Scientist: A methionine on a strand of our target, a LysR family transcriptional regulator from Gammaproteobacteria, offers both its greasy side chain and its backbone to a nanobody.

The target sequence is: MQHELSAISIFVTVVEAGSFVKAAEQLHLTRSAISKNIARLEDQLGVALFKRTTRSLSMTDEGALFYEHSRRALSEISVHDKFHRTLILSGFCLLKIAKIS

The starting nanobody is: QVQLVESGGGLVQAGGSLRLSCAASGRSYIVFLTGWFRQAPGKEREIVGAIRRPNGRTYYADSVRGRVTISRDYAQNTVYLQMNSLKPEDTAVYYCAAGSGINFDAVPREDQYDYWGQGTQVTVSS

Here is the predicted structure of the unmutated complex.
Amino acid sequence: MQHELSAISIFVTVVEAGSFVKAAEQLHLTRSAISKNIARLEDQLGVALFKRTTRSLSMTDEGALFYEHSRRALSEISVHDKFHRTLILSGFCLLKIAKIS
Amino acid sequence: QVQLVESGGGLVQAGGSLRLSCAASGRSYIVFLTGWFRQAPGKEREIVGAIRRPNGRTYYADSVRGRVTISRDYAQNTVYLQMNSLKPEDTAVYYCAAGSGINFDAVPREDQYDYWGQGTQVTVSS
């Protein structure tokens, strides 16, 4: 549960920052840690979220759709964090919903 | 897959303004990078500017910096190019282009754009 929420938050940060380097700086993590979390998330989902090249970083279809759902879910969790921690525990359902084929 | 339709081109006098629109349809959720390009007769196509979807970060070519603004209307899935203080050298066919890339190099490259509109003519008279 908490691993998935952390990995999802890292993924959203990479997309919004536009690079693993900038996401690592924002999150105070190493680039290696970012890469490991993304790889773990991709393994759990069974899909690639990024197209991997040496020169560019772009979204797969699955990555783009997962980003939209993840951004929305994280926004809702943040809103409810003040009053109800139960929504954090429900983040598991987001991973099942974002299973895109 | 993604269809792009430009509009808003036309004839305008030097010093005037135009706003170009780029409407995206189809699999528009894949579009993270939208760029405006232009090609004058006998010249190579060149970037005018670009905008990223998540945070609205923009890039502008030096030849147009300070005279153009790129903005996005998320409700209408449309990107705009506002051009002010137009000069005869701005005369060109303007193209909208879209891609799924999330990184923004110092100068966006044409190979980052997978989908292109058919273009709209802008003519600036002396």

Colleague: That is target Met59, numbering each chain sequentially rather than by an antibody scheme. Nothing here is measured in a lab; structures and outcomes alike are computed. Each variant mutates the reference, the best binder so far, and is compared with it.

Scientist: Gain, loss or no change from p.Phe32Trp/p.Pro54Arg/p.Asn55Thr?

Colleague: A large predicted loss. Binder Phe32 in CDR1 normally rests against target Val15, Met59, Ala64 and Tyr67, while CDR2's Pro54 and, faintly, Asn55 meet target Glu16. The variant has no reliable placement. Tryptophan may crowd that patch, but no mutation can be singled out.

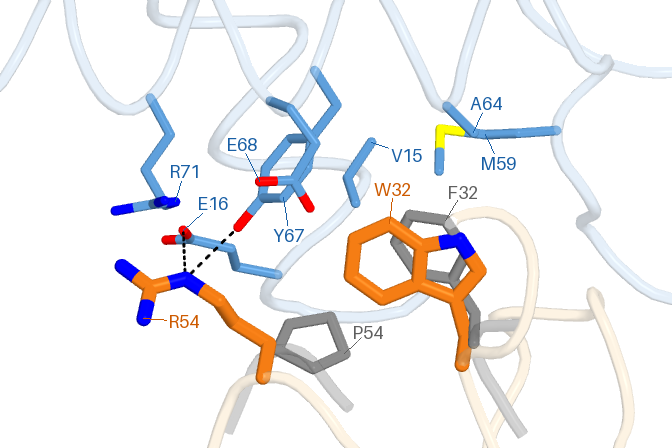
Mutations p.Phe32Trp/p.Pro54Arg near target Val15, Glu16, Met59 and Tyr67, with old side chains gray, new ones orange and target residues blue. Here and below, any dashes link polar atoms that lie close in one sampled model; a bond that most other predictions lack is treated as absent in the text.

Scientist: What's the predicted effect of p.Ile30Phe/p.Ser100Asp/p.Arg109Lys on binding?

Colleague: Strongly negative. In the reference, binder Ile30 touches target Asp61, Arg109 lies near the like-charged target Arg55, and Ser100 in CDR3 hydrogen-bonds to target Met59's backbone. No dependable complex emerges. Aspartate might disturb that backbone pairing, though it isn't tested alone.

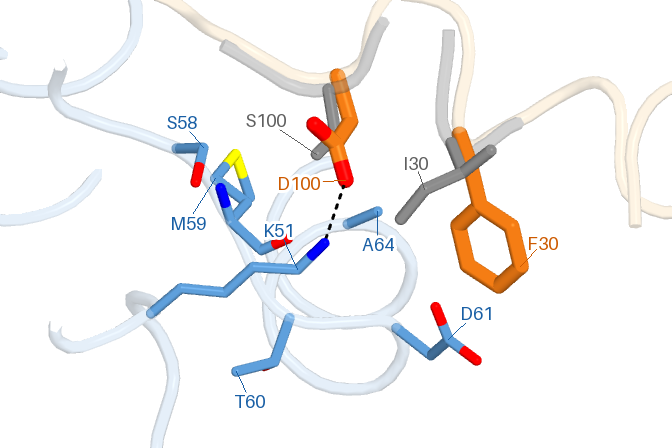
Mutations p.Ile30Phe/p.Ser100Asp near target Ser58, Met59 and Asp61.

Scientist: Should p.Ile30Trp bind worse than the reference?

Colleague: No, about the same is predicted. Tryptophan leans on target Asp61 as isoleucine does, and binder Arg109 now contacts target Arg55. Position 30 seems to have room for bulk, without benefiting. The starting design remains the reference.

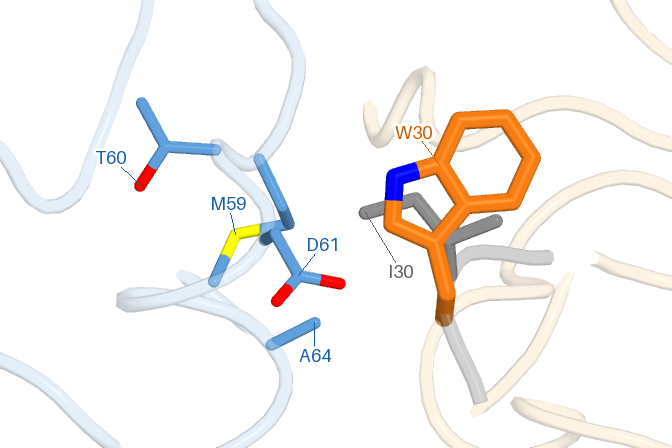
Mutation p.Ile30Trp near target Thr60, Asp61 and Ala64.

Scientist: Gain, loss or no change from p.Tyr29Phe?

Colleague: A large predicted loss. Binder Tyr29 lies against target Ala64 and Leu65 and hydrogen-bonds to Asp61. Phenylalanine lacks only the hydroxyl, yet its binding position is uncertain. The hydroxyl may help seat CDR1.

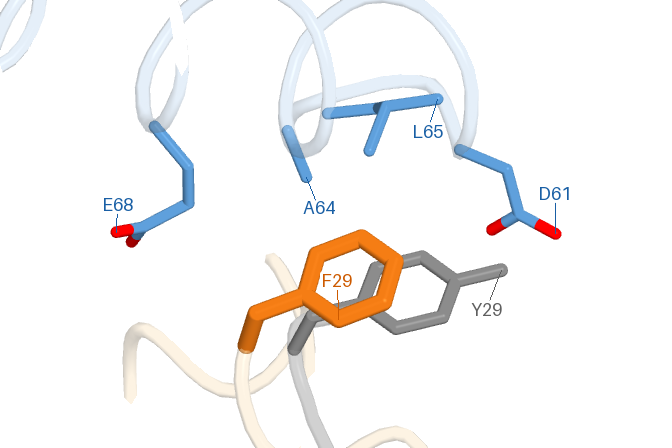
Mutation p.Tyr29Phe near target Asp61, Ala64 and Leu65.

Scientist: And the expected effect of p.Ser100Leu?

Colleague: Strongly negative. Binder Ser100 bonds to target Met59's backbone through both its own backbone and its side chain. Leucine is bulkier and cannot make the side-chain bond, which may be why no convincing complex forms.

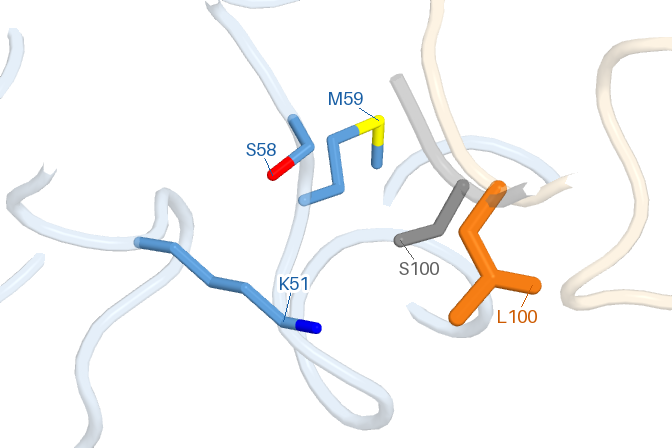
Mutation p.Ser100Leu near target Lys51, Ser58 and Met59.

Scientist: Should p.Arg53Glu bind worse than the reference?

Colleague: Yes, far worse, by prediction. Binder Arg53 in CDR2 forms a salt bridge with target Glu68. The glutamate variant finds no trustworthy placement, plausibly because attraction becomes repulsion.

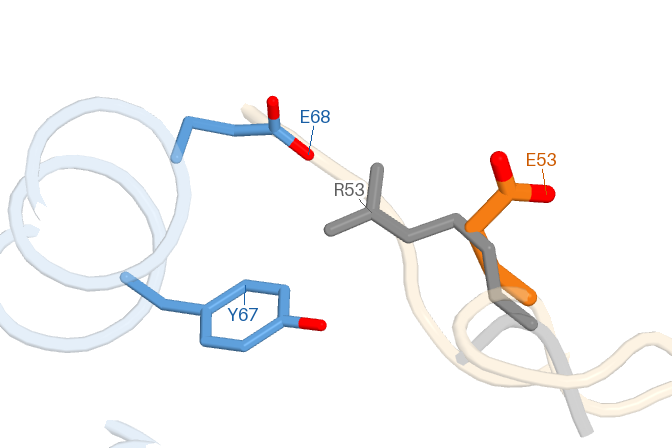
Mutation p.Arg53Glu near target Tyr67 and Glu68.

Scientist: Gain, loss or no change from p.Gly101Thr?

Colleague: A predicted gain. Binder Gly101 only grazes target Leu57 and Ser58, whereas threonine hydrogen-bonds to Ser58. Binder Asn103 also settles against target Ser56 and Leu57. Threonine's branched side chain suits extended backbones, so it may also steady CDR3 along the target strand. This becomes the reference.

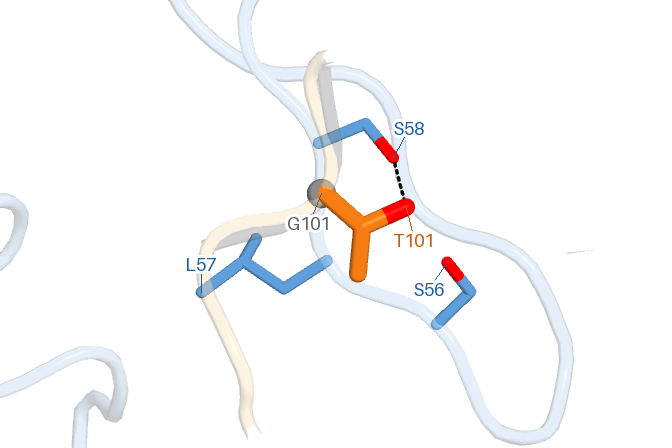
Mutation p.Gly101Thr near target Ser56, Leu57 and Ser58.

Scientist: What's the predicted effect of p.Arg27Tyr/p.Pro54Ile/p.Asn103Arg?

Colleague: Strongly negative. Binder position 27 loses its salt bridge to target Asp61. Asn103's hydrogen bonds to the backbone of target Arg55 and Leu57 go too, with arginine merely brushing Gly18 and Leu57. Binder Ile54 adds contact with target Val15, and binder Asp114 pairs with target Lys51, but such additions apparently cannot compensate. The blame can't be divided.

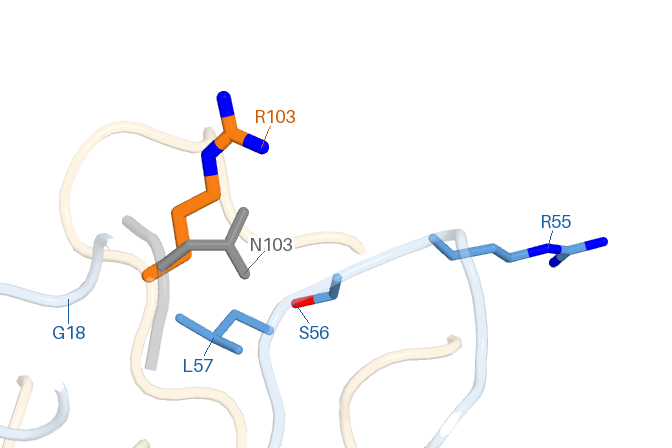
Mutation p.Asn103Arg near target Gly18, Arg55, Ser56 and Leu57.

Scientist: Should p.Ala106Thr bind worse than the reference?

Colleague: No, about the same is expected. Neither side chain at this CDR3 position holds a contact with the target. Binder Arg52 loses a bond to target Val15's backbone, and Asn103 some packing on target Leu57, without evident cost. The reference keeps alanine.

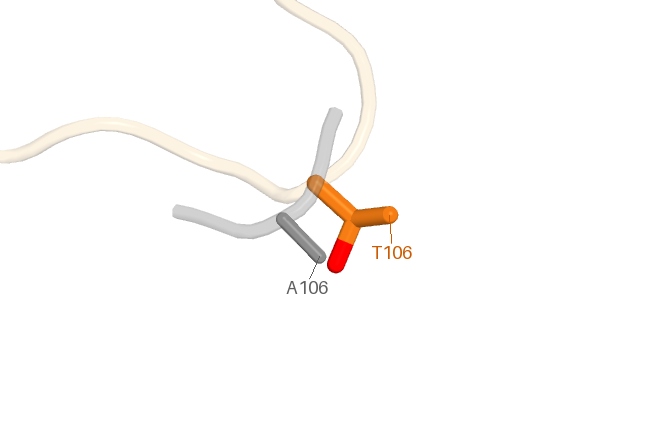
Mutation p.Ala106Thr, with no target residue close enough to draw.

Scientist: Gain, loss or no change from p.Pro54Ala/p.Asp105Glu/p.Arg109Glu?

Colleague: A predicted gain. Binder Ala54 touches target Val15 as well as Glu16, where proline reaches only Glu16. Positions 105 and 109 go from grazing target Arg55 to no lasting contact. Binder Gln112 gains a hydrogen bond to target Ser56, while Tyr29 leaves target Ala64. Removing a positive charge near Arg55 might help, but none of the three is isolated. All pass into the new reference.

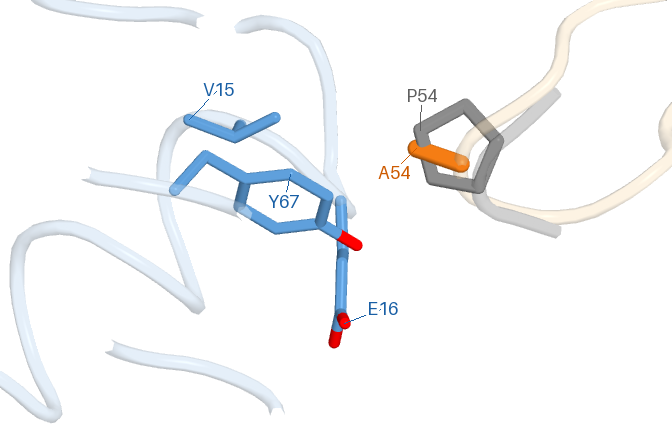
Mutation p.Pro54Ala near target Val15, Glu16 and Tyr67.

Scientist: What's the expected effect of p.Arg27Lys/p.Ser100Leu/p.Ile102Trp?

Colleague: Strongly negative. Binder Ile102 normally nestles among target Val15, Gly18, Phe50, Leu57 and Met59, pairing backbones with Leu57. The variant has no credible placement. Lysine might preserve the salt bridge to target Asp61 and tryptophan might overfill the pocket, but p.Ser100Leu alone is already enough for such a predicted loss, so neither can be judged.

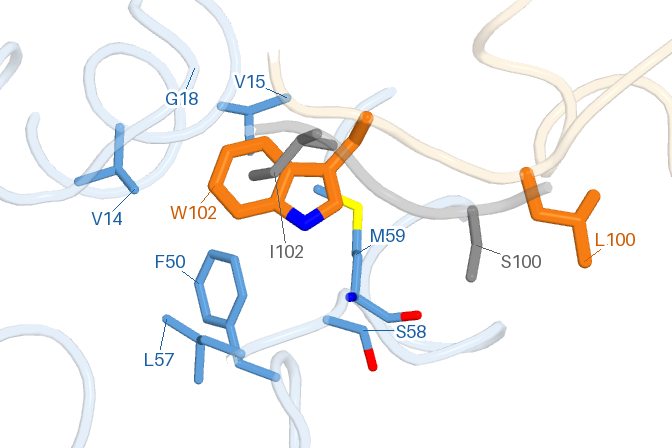
Mutations p.Ile102Trp/p.Ser100Leu near target Val15, Phe50, Leu57 and Met59.

Scientist: Should p.Gln112Glu bind worse than the reference?

Colleague: Yes, worse is predicted. Binder Gln112 hydrogen-bonds to target Ser56, while glutamate keeps no stable contact. The shapes are similar, so the amide's ability to donate a bond, or its neutrality, probably matters.

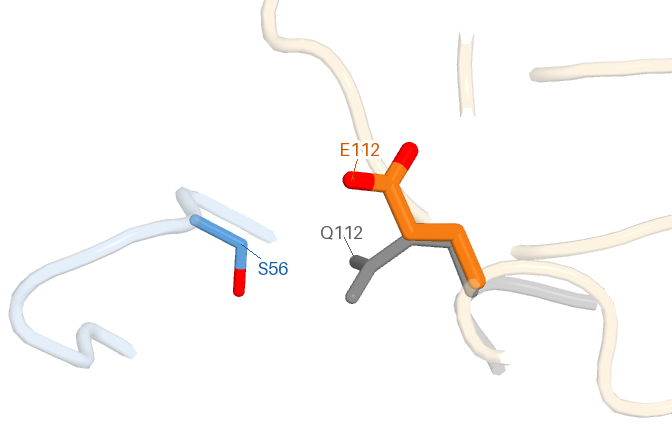
Mutation p.Gln112Glu near target Ser56.

Scientist: Gain, loss or no change from p.Arg27Glu/p.Thr101Ser/p.Ala106Val?

Colleague: A predicted loss. Binder Glu27 puts a like charge beside target Asp61 in place of a salt bridge, and Tyr29 shifts from Asp61 toward target Ala64 and Glu68. Binder Ser101 drops the bond to target Ser58, and Val106 loses alanine's faint touch on target Arg55 and Ser56. Repulsion and the missing bonds could each contribute.

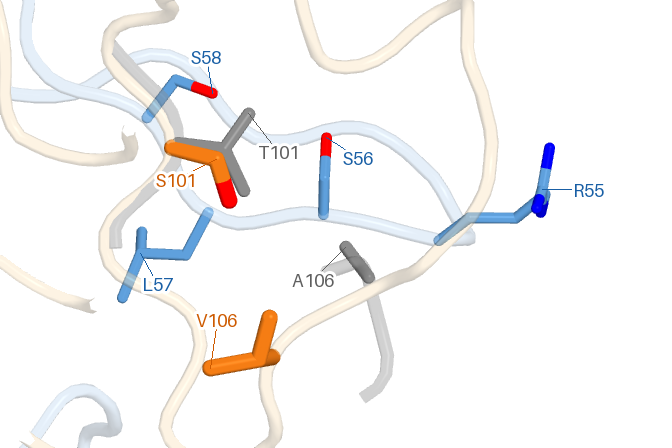
Mutations p.Thr101Ser/p.Ala106Val near target Arg55, Ser56, Leu57 and Ser58.

Scientist: What's the predicted effect of p.Phe32Leu?

Colleague: Negative. Binder Phe32 spans target Val15, Met59, Ala64 and Tyr67, but leucine reaches only Met59. Binder Tyr29 again lets go of target Asp61. Neighboring residues add some packing, yet leucine seems too small to cover this hydrophobic patch.

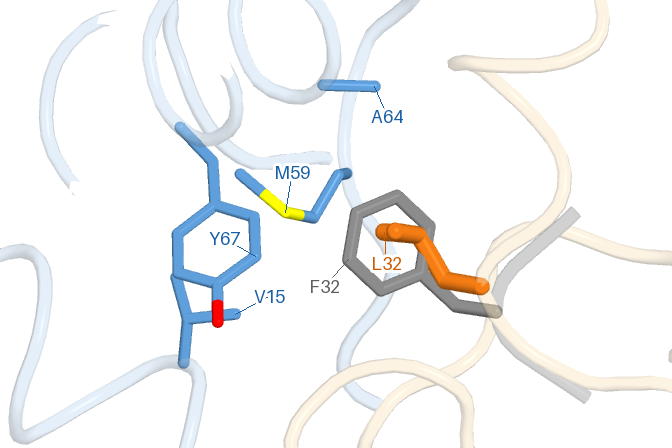
Mutation p.Phe32Leu near target Val15, Met59, Ala64 and Tyr67.

Scientist: Should p.Asp114Ala bind worse than the reference?

Colleague: No, about the same is expected, and the reference stands. Neither side chain at this CDR3 position engages the target. Binder Tyr29 and Ile30 pick up target Ala64, and Tyr29 loses its bond to Asp61 at no clear cost. That bond alone therefore doesn't explain the p.Tyr29Phe result.

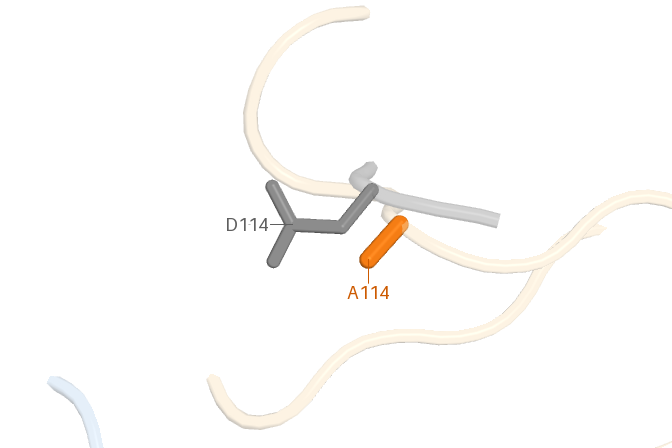
Mutation p.Asp114Ala, with no target residue close enough to draw.

Scientist: Gain, loss or no change from p.Arg53Lys?

Colleague: No change is predicted. Lysine keeps the salt bridge to target Glu68, though not arginine's packing against it, and binder Tyr29 again trades target Asp61 for Ala64. Together with p.Arg53Glu, this suggests that positive charge is what counts here. The reference keeps arginine.

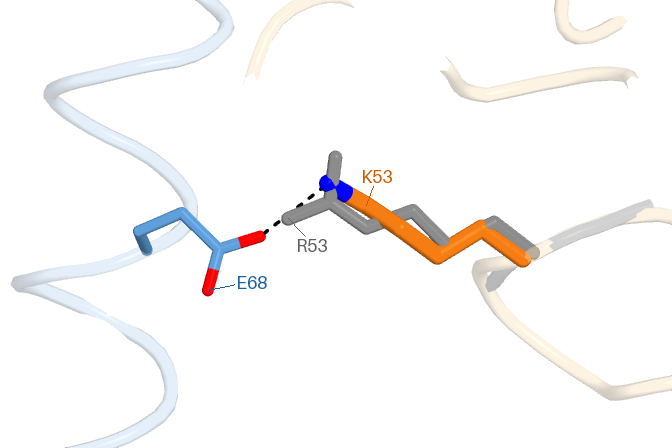
Mutation p.Arg53Lys near target Glu68.

Scientist: Which design is best overall?

Colleague: The one carrying p.Pro54Ala/p.Gly101Thr/p.Asp105Glu/p.Arg109Glu. It is predicted to bind far better than the start, with a confidently modelled interface.

Its sequence is: QVQLVESGGGLVQAGGSLRLSCAASGRSYIVFLTGWFRQAPGKEREIVGAIRRANGRTYYADSVRGRVTISRDYAQNTVYLQMNSLKPEDTAVYYCAAGSTINFEAVPEEDQYDYWGQGTQVTVSS

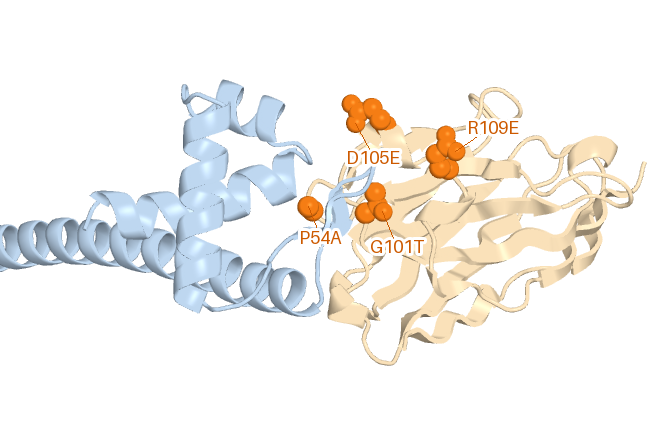
The whole final complex, with the target pale blue, the binder pale orange and side chains that differ from the start as orange spheres.

Scientist: So what does this target want from a binder?

Colleague: The predictions favor a CDR3 that pairs with the target strand from Leu57 to Met59. That means small, polar Ser100, Thr101 bonding to target Ser58, and the amides of Asn103 and Gln112 reaching the adjoining loop. Binder Ile102 fills the hydrophobic pocket, though it is never varied alone.

On the helical side, they favor aromatic Phe32 over target Val15, Met59, Ala64 and Tyr67, tyrosine at 29, and arginine or lysine at 53 opposite target Glu68. Arg27 opposite target Asp61 looks worth keeping, on evidence from combined mutations only. Binder positions 30, 106 and 114 tolerate the single changes tried.

The predictions argue against negative charge facing those target acids, leucine at 32 or 100, phenylalanine at 29, and glutamate at 112.